The target was a BLUF (sensor of blue light using FAD) protein from Terriglobus, with the sequence: MEYRLIYCSRNRIEGSEQQIAEEIEKILISSRRNNEQHNITGALLFNGLAFAQVLEGPRAAVEAIYATICEDNRNSHNVLLETGDIAKRDFARWSMAYSGPDSNGHLYEHLKLADVETDGAGVAKRVLDLLKSVVHAHV

The starting design was a 69-residue minibinder: SEEERAKAELLFDILVRLILQALKQGDKEEARELREEIGQQAKTDPYFREAYERFARNNPPKFKEIFLQ

Here is the predicted structure of the unmutated complex.
């Protein structure tokens, strides 16, 4: 049984666009390395103002990484949107896929948003669907 | 495009969740800062402004709770 955790948080990285991009690259390098070591896969969304992330793997490993993320001063006000057991990973080939604010605009039509309540489950599904469309574009 | 609209709608909903978390933690300054960011985004992104206006129309009590305190 695999475990999935989806959260969002406030960006606390400051600086020029270039300085922020450099910090994001550092995050990606370190999280890809750590995720490979702990059998974690997932995807990160960053839009300049906020982070959202999907993490998949063994429950203890996923929970430990989330605790570390909550202590990281590059983000704050973490909101847990979804947790639960899943039968199959959505990002199994990706130690951390990434969608940034300047990612190319060629997202596929698979992004569909229903009229959405502001509850955490609806936001989590839309984060998941957006990130799945990004990785499917890379086939 | 529909992709840009979907991203803007998701960003708006994420920022609303972050305001609610800040209010839950008693962090009124963070809630105020996030409201200001939403205002700036609504000035520059028509899809984001559309999401904001739709939320206000469709959820008046929730809009008041989140934005008019």

The binder's first helix lay across target strands bearing Cys8, Arg10 and Val79, a target helix bearing Val123, Arg126, Val127 and Leu130, and neighboring loops. Its second helix brought acidic side chains to the target's Arg10 and Arg12. All structures and binding outcomes here were computed, not measured. Each mutant of the binder was compared with the baseline, the best design up to that point.

When leucine 18 to histidine was introduced, predicted binding declined sharply. Leu18, in the first helix, had packed against the target's Cys8, Ser9 and Arg10, and the mutant could not be placed reliably on the target. A flat, polar ring was probably a poor replacement for a branched hydrocarbon against this strand.

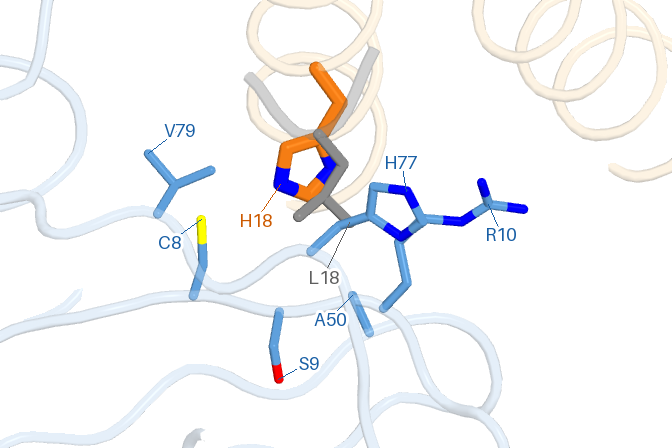
Leucine 18 to histidine near the target's Cys8, Ser9 and Arg10, with the old side chain gray, the new one orange and target residues blue. These views use one predicted model apiece and draw its polar contacts as dashes; the text follows the consensus of the predictions, so the two can differ.

The mutant combining leucine 10 to proline with leucine 15 to phenylalanine was predicted to bind worse. Leu10 had rested on the target's Arg126, Val127 and Leu130, and Leu15 on its Leu49. No dependable bound structure emerged. Proline tends to break helices, but either substitution could have been responsible.

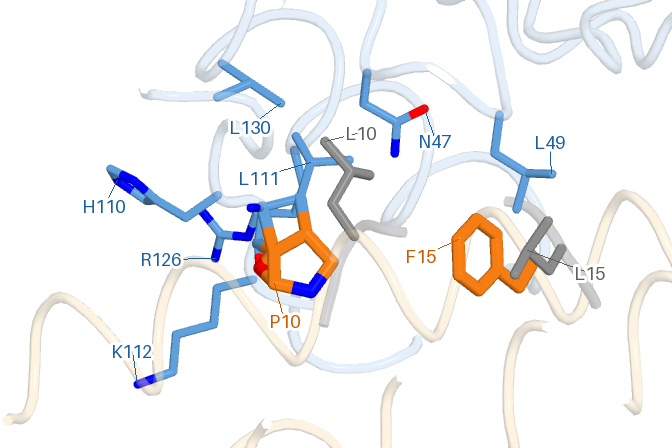
Leucine 10 to proline and leucine 15 to phenylalanine, with the target's Leu49, Arg126 and Leu130.

Against the baseline, arginine 17 to tryptophan with glutamate 37 to aspartate was predicted to make a poorer binder. Arg17 had lain against the target's Val123, and Glu37, in the second helix, against its Leu49. The mutant's placement was uncertain, so crowding by tryptophan and aspartate's shorter reach remained only possible explanations.

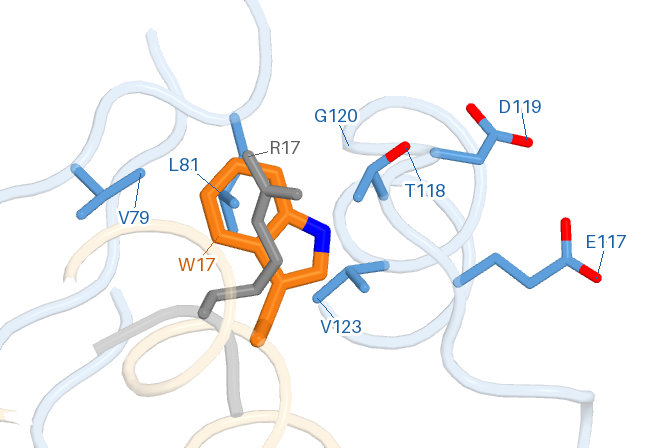
Arginine 17 to tryptophan beside the target's Val79, Leu81 and Val123.

The predicted effect of aspartate 13 to glutamate was much stronger binding. Both side chains packed against the target's Arg126 and formed a salt bridge with it, so the gain arose less directly. The binder's Glu9 now also paired with Arg126, while its Glu3 and Lys7 gained hydrogen bonds to the target's His106 and Gly105 backbone, respectively. Its Gln21 lost contact with the target's His77 and Asn78. The extra methylene may have let the helix settle differently without breaking the salt bridge. This mutant became the baseline.

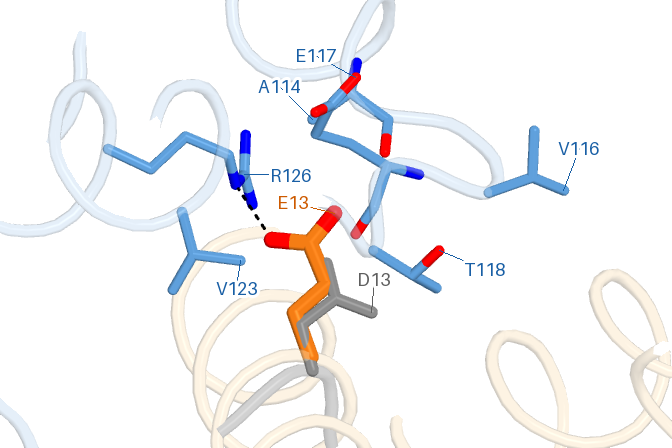
Aspartate 13 to glutamate near the target's Val116, Glu117 and Arg126.

Consider leucine 10 to tyrosine together with glutamate 30 to aspartate. The pair greatly weakened predicted binding and left the binder's position unresolved. Tyrosine may have been too bulky for Leu10's place on the target helix, or aspartate too short to keep Glu30's salt bridges to the target's Arg10 and Arg12.

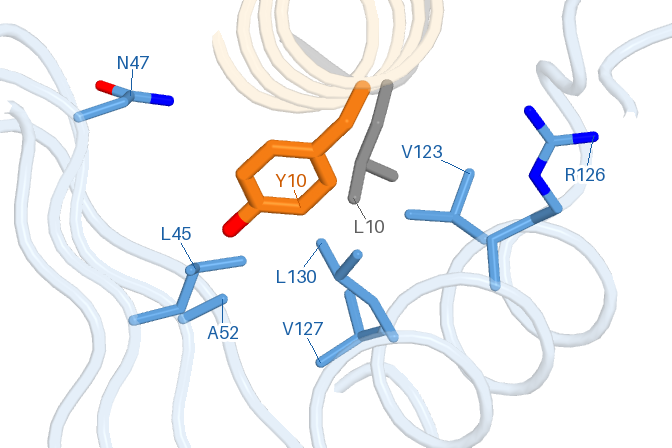
Leucine 10 to tyrosine among the target's Arg126, Val127 and Leu130.

When leucine 18 to methionine was introduced, modelled binding fell steeply. Methionine still touched the target's Cys8, Ser9 and Arg10, although the binder's Glu3 and Lys7 lost their new hydrogen bonds. Taken with the histidine result, this suggested that the strand favored leucine's particular shape, and that a flexible hydrophobic chain was not enough.

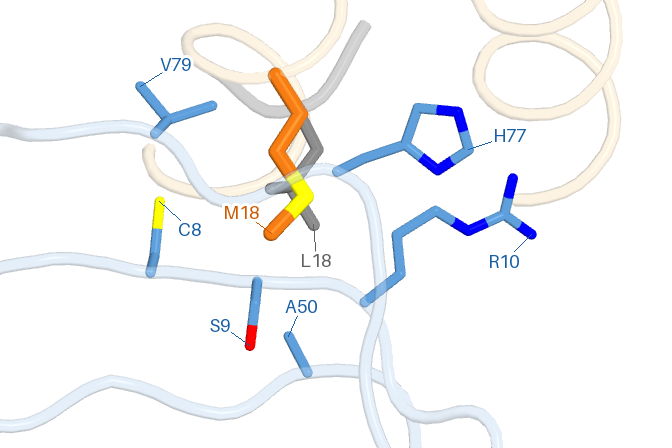
Leucine 18 to methionine against the target's Cys8, Ser9 and Arg10.

The mutant carrying isoleucine 14 to phenylalanine and arginine 17 to tyrosine was expected to bind far worse. Ile14 had packed on the target's Cys8, while Arg17 had touched its Val123 and hydrogen-bonded to its Thr118 backbone. No convincing complex was obtained. Aromatic rings one helical turn apart may have overfilled the space.

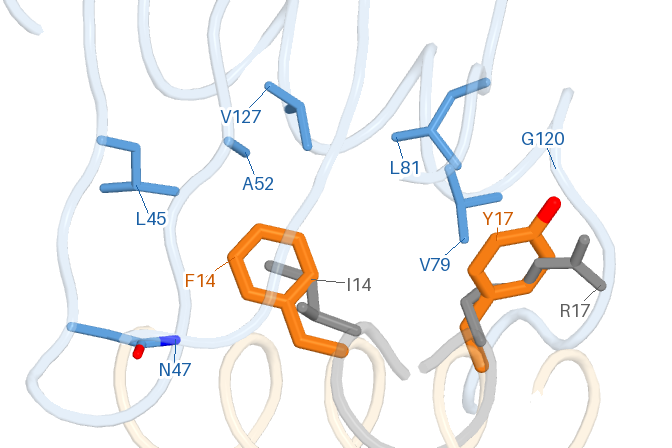
Isoleucine 14 to phenylalanine and arginine 17 to tyrosine, with the target's Leu45, Val79 and Val127.

Leucine 10 to valine with leucine 34 to phenylalanine was predicted to leave a much poorer binder. Val10 kept leucine's partners on the target helix, and Phe34, in the second helix, still met the target's Arg10. Those contacts did not explain so large a decline, though the binder's Leu11 did lose its packing on the target's Leu49.

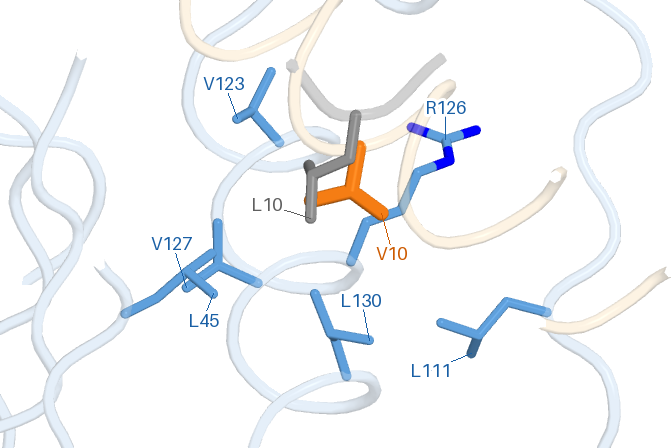
Leucine 10 to valine facing the target's Arg126, Val127 and Leu130.

The computed effect of aspartate 27 to leucine was weaker binding. Asp27, in the loop after the first helix, had hydrogen-bonded to the target's His77. Leucine cannot make that side-chain bond and only grazed the histidine, which plausibly loosened this edge of the interface.

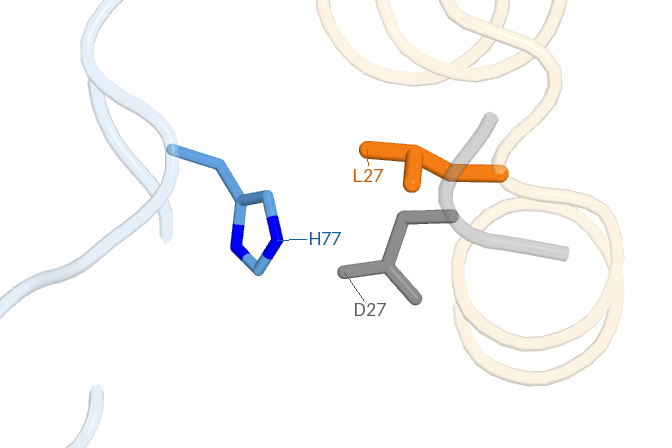
Aspartate 27 to leucine beside the target's His77.

Take glutamate 13 to asparagine together with arginine 17 to lysine. The combination hurt predicted binding. Lys17 preserved arginine's contacts with the target's Thr118 and Val123, whereas Asn13 gave up the salt bridge to the target's Arg126 for contacts with its Val116 and Glu117 backbone. Losing Arg126 seemed the likelier cause, although neither substitution was tested alone.

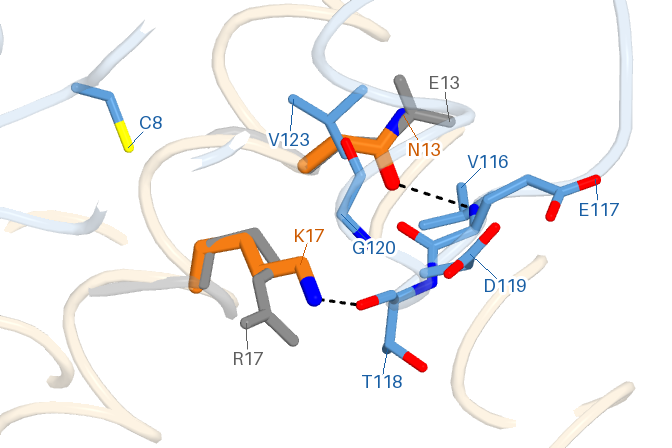
Arginine 17 to lysine and glutamate 13 to asparagine, with the target's Val116, Glu117, Thr118 and Val123.

When arginine 17 to valine and glutamine 21 to asparagine were introduced, predicted binding improved. Val17 gave up the hydrogen bond to the target's Thr118 backbone but packed on its Val79 as well as Val123. Asn21 touched the target's Val79, as glutamine had. A compact hydrocarbon between two valines was a plausible advantage, but the credit belonged to the pair, and both entered the baseline.

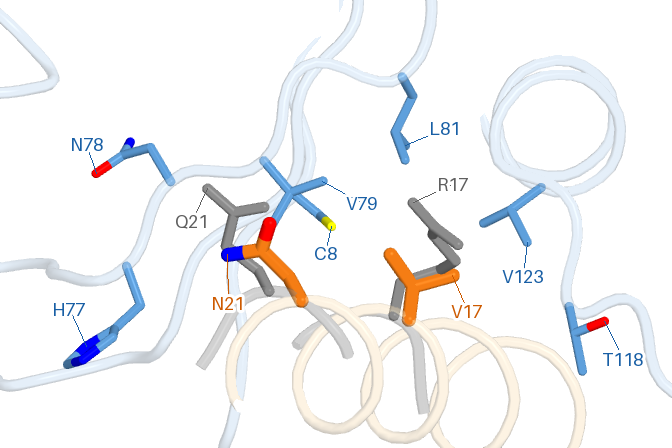
Arginine 17 to valine and glutamine 21 to asparagine near the target's Val79, Thr118 and Val123.

The mutant with lysine 7 to tyrosine and valine 17 to alanine was predicted to bind much worse. Lys7, early in the first helix, had hydrogen-bonded to the target's Ser103 and packed on its Tyr108, whereas Tyr7 lay against the target's Asn47. Ala17 lost the target's Val123 and scarcely reached its Val79. Either the missing polar bonds or the thinner packing could have been costly.

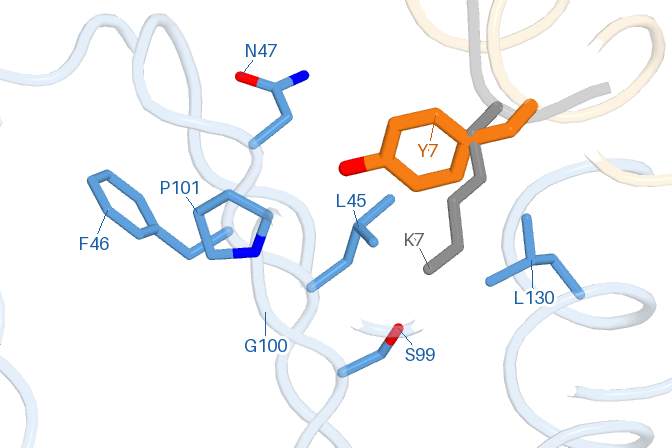
Lysine 7 to tyrosine near the target's Asn47, Gly100 and Pro101.

Leucine 20 to methionine was predicted to leave binding essentially unchanged. Both side chains only brushed the target's Thr118, so this first-helix position apparently contributed little. Leucine was retained.

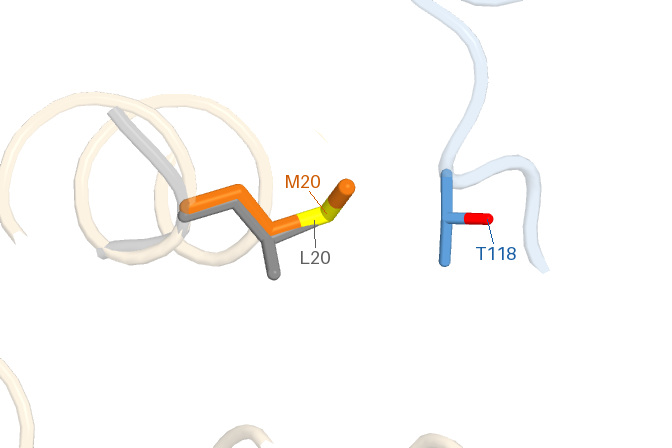
Leucine 20 to methionine beside the target's Thr118.

The predicted effect of glutamate 13 to asparagine with leucine 20 to phenylalanine was weaker binding. In this baseline, Glu13 both paired with the target's Arg126 and hydrogen-bonded to its Glu117 backbone. Asn13 kept only packing on the target's Val116, and Phe20 made no lasting contact. Suspicion again fell on the shorter residue at 13, without proof.

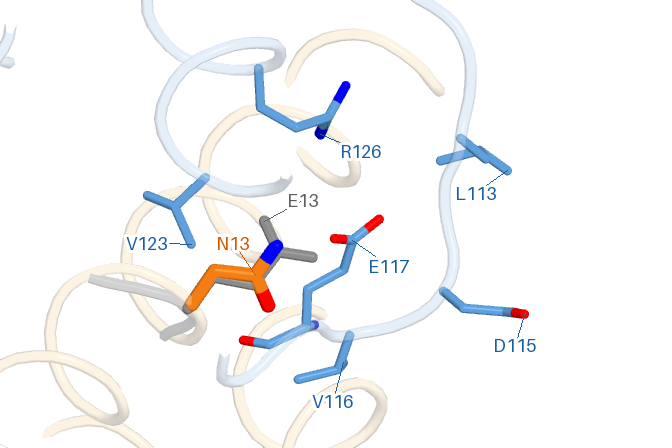
Glutamate 13 to asparagine near the target's Val116, Glu117 and Arg126.

Consider glutamate 3 to histidine together with asparagine 59 to lysine. The pair helped predicted binding. His3, near the start of the first helix, stayed on the target's Gly105 but lost its Tyr108. Lys59, in a binder loop, packed against the target's Asp115, where asparagine had made no persistent contact. The binder's Lys7 also gained a hydrogen bond to the target's Pro101 backbone. A positive charge near an aspartate may have helped, though no salt bridge was seen. Both substitutions were carried forward.

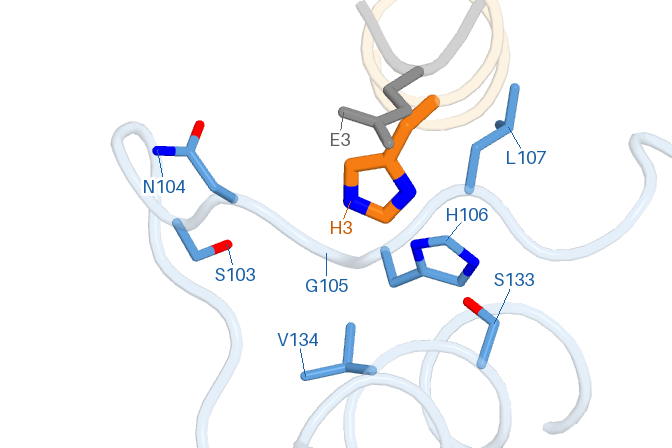
Glutamate 3 to histidine near the target's Gly105, His106 and Leu107.

When glutamate 2 to leucine was introduced, predicted binding held steady. The side chain exchanged packing on the target's Leu107 for packing on its Tyr108, apparently an even trade at the tip of the helix. Glutamate stayed.

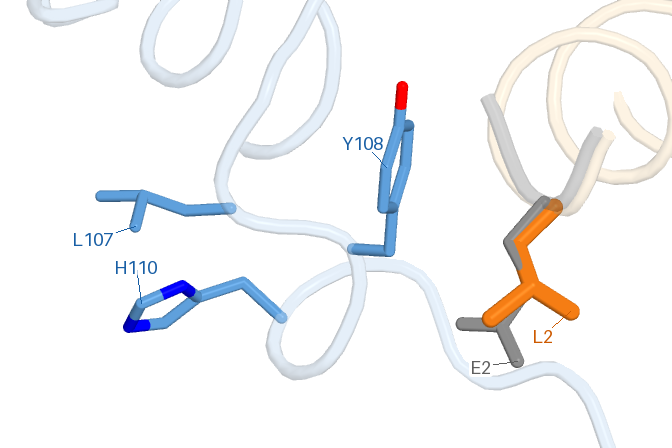
Glutamate 2 to leucine beside the target's Leu107 and Tyr108.

The mutant combining isoleucine 14 to phenylalanine with leucine 20 to glutamine was expected to bind worse. Phe14 left the target's Cys8 for its Leu45, Ala50, Ala52, Val123 and Val127, while Gln20 remained marginal. However, the binder's Leu10 lost the target's Leu45 and Val127. The ring may have won its contacts by displacing a neighbor, showing how a side chain can touch more without improving the whole interface.

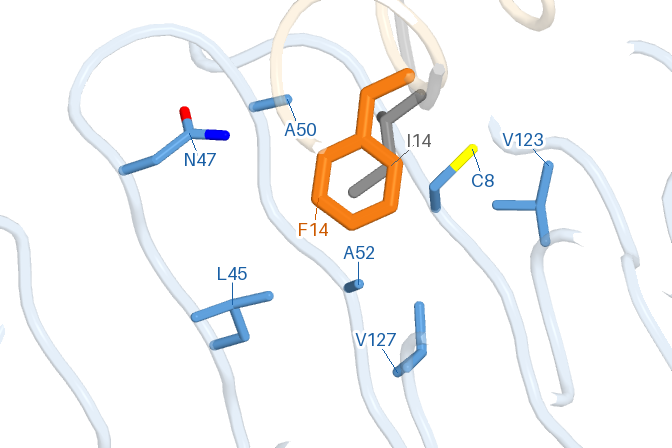
Isoleucine 14 to phenylalanine among the target's Cys8, Leu45, Ala52 and Val127.

Against the baseline, glutamate 13 to glutamine was predicted to make about an equal binder. Glutamine kept the hydrogen bond to the target's Glu117 backbone and replaced the salt bridge to its Arg126 with a hydrogen bond. Since the shorter aspartate and asparagine appeared in poorer designs, reach seemed to matter more than charge. Glutamate was kept.

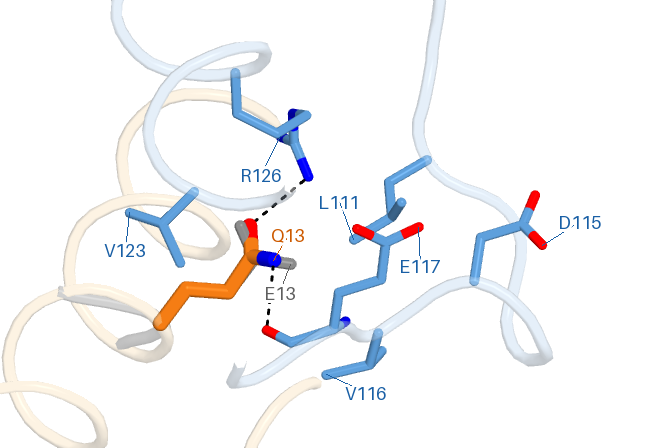
Glutamate 13 to glutamine near the target's Val116, Glu117 and Arg126.

The best design carried glutamate 3 to histidine, aspartate 13 to glutamate, arginine 17 to valine, glutamine 21 to asparagine and asparagine 59 to lysine. It had a confidently modelled interface and was predicted to bind far better than the starting design. Its sequence was: SEHERAKAELLFEILVVLILNALKQGDKEEARELREEIGQQAKTDPYFREAYERFARNKPPKFKEIFLQ

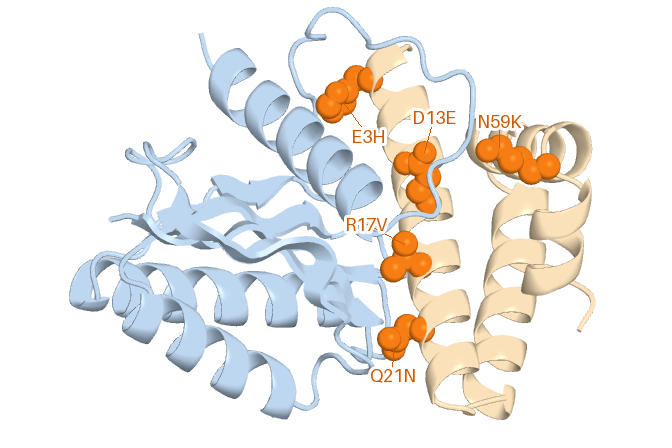
The final complex, with the target pale blue, the binder pale orange and side chains that differ from the start as orange spheres.

The predictions favored a closely fitted aliphatic face on the binder's first helix. The clearest preference was for Leu18 against the target's Cys8, Ser9 and Arg10. Leu10 on the target helix, Ile14 on the target's Cys8 and Val17 between its Val79 and Val123 completed that face, although their evidence came from paired substitutions.

Around this core, the predictions favored glutamate or glutamine at binder position 13, long enough to reach the target's Arg126 and Glu117 backbone, and Asp27 as a hydrogen-bonding partner for the target's His77. The best design also held Lys7 against the backbone of the target loop around Pro101, Glu30 and Glu37 against the target's Arg10, and Lys59 beside its Asp115. Binder positions 2 and 20 each tolerated a substitution. The changes to avoid were replacing Leu18, removing the polar group at 27 and shortening residue 13. Less certainly, the predictions disfavored aromatic rings at 10, 14 or 17, proline or valine at 10, and alanine at 17.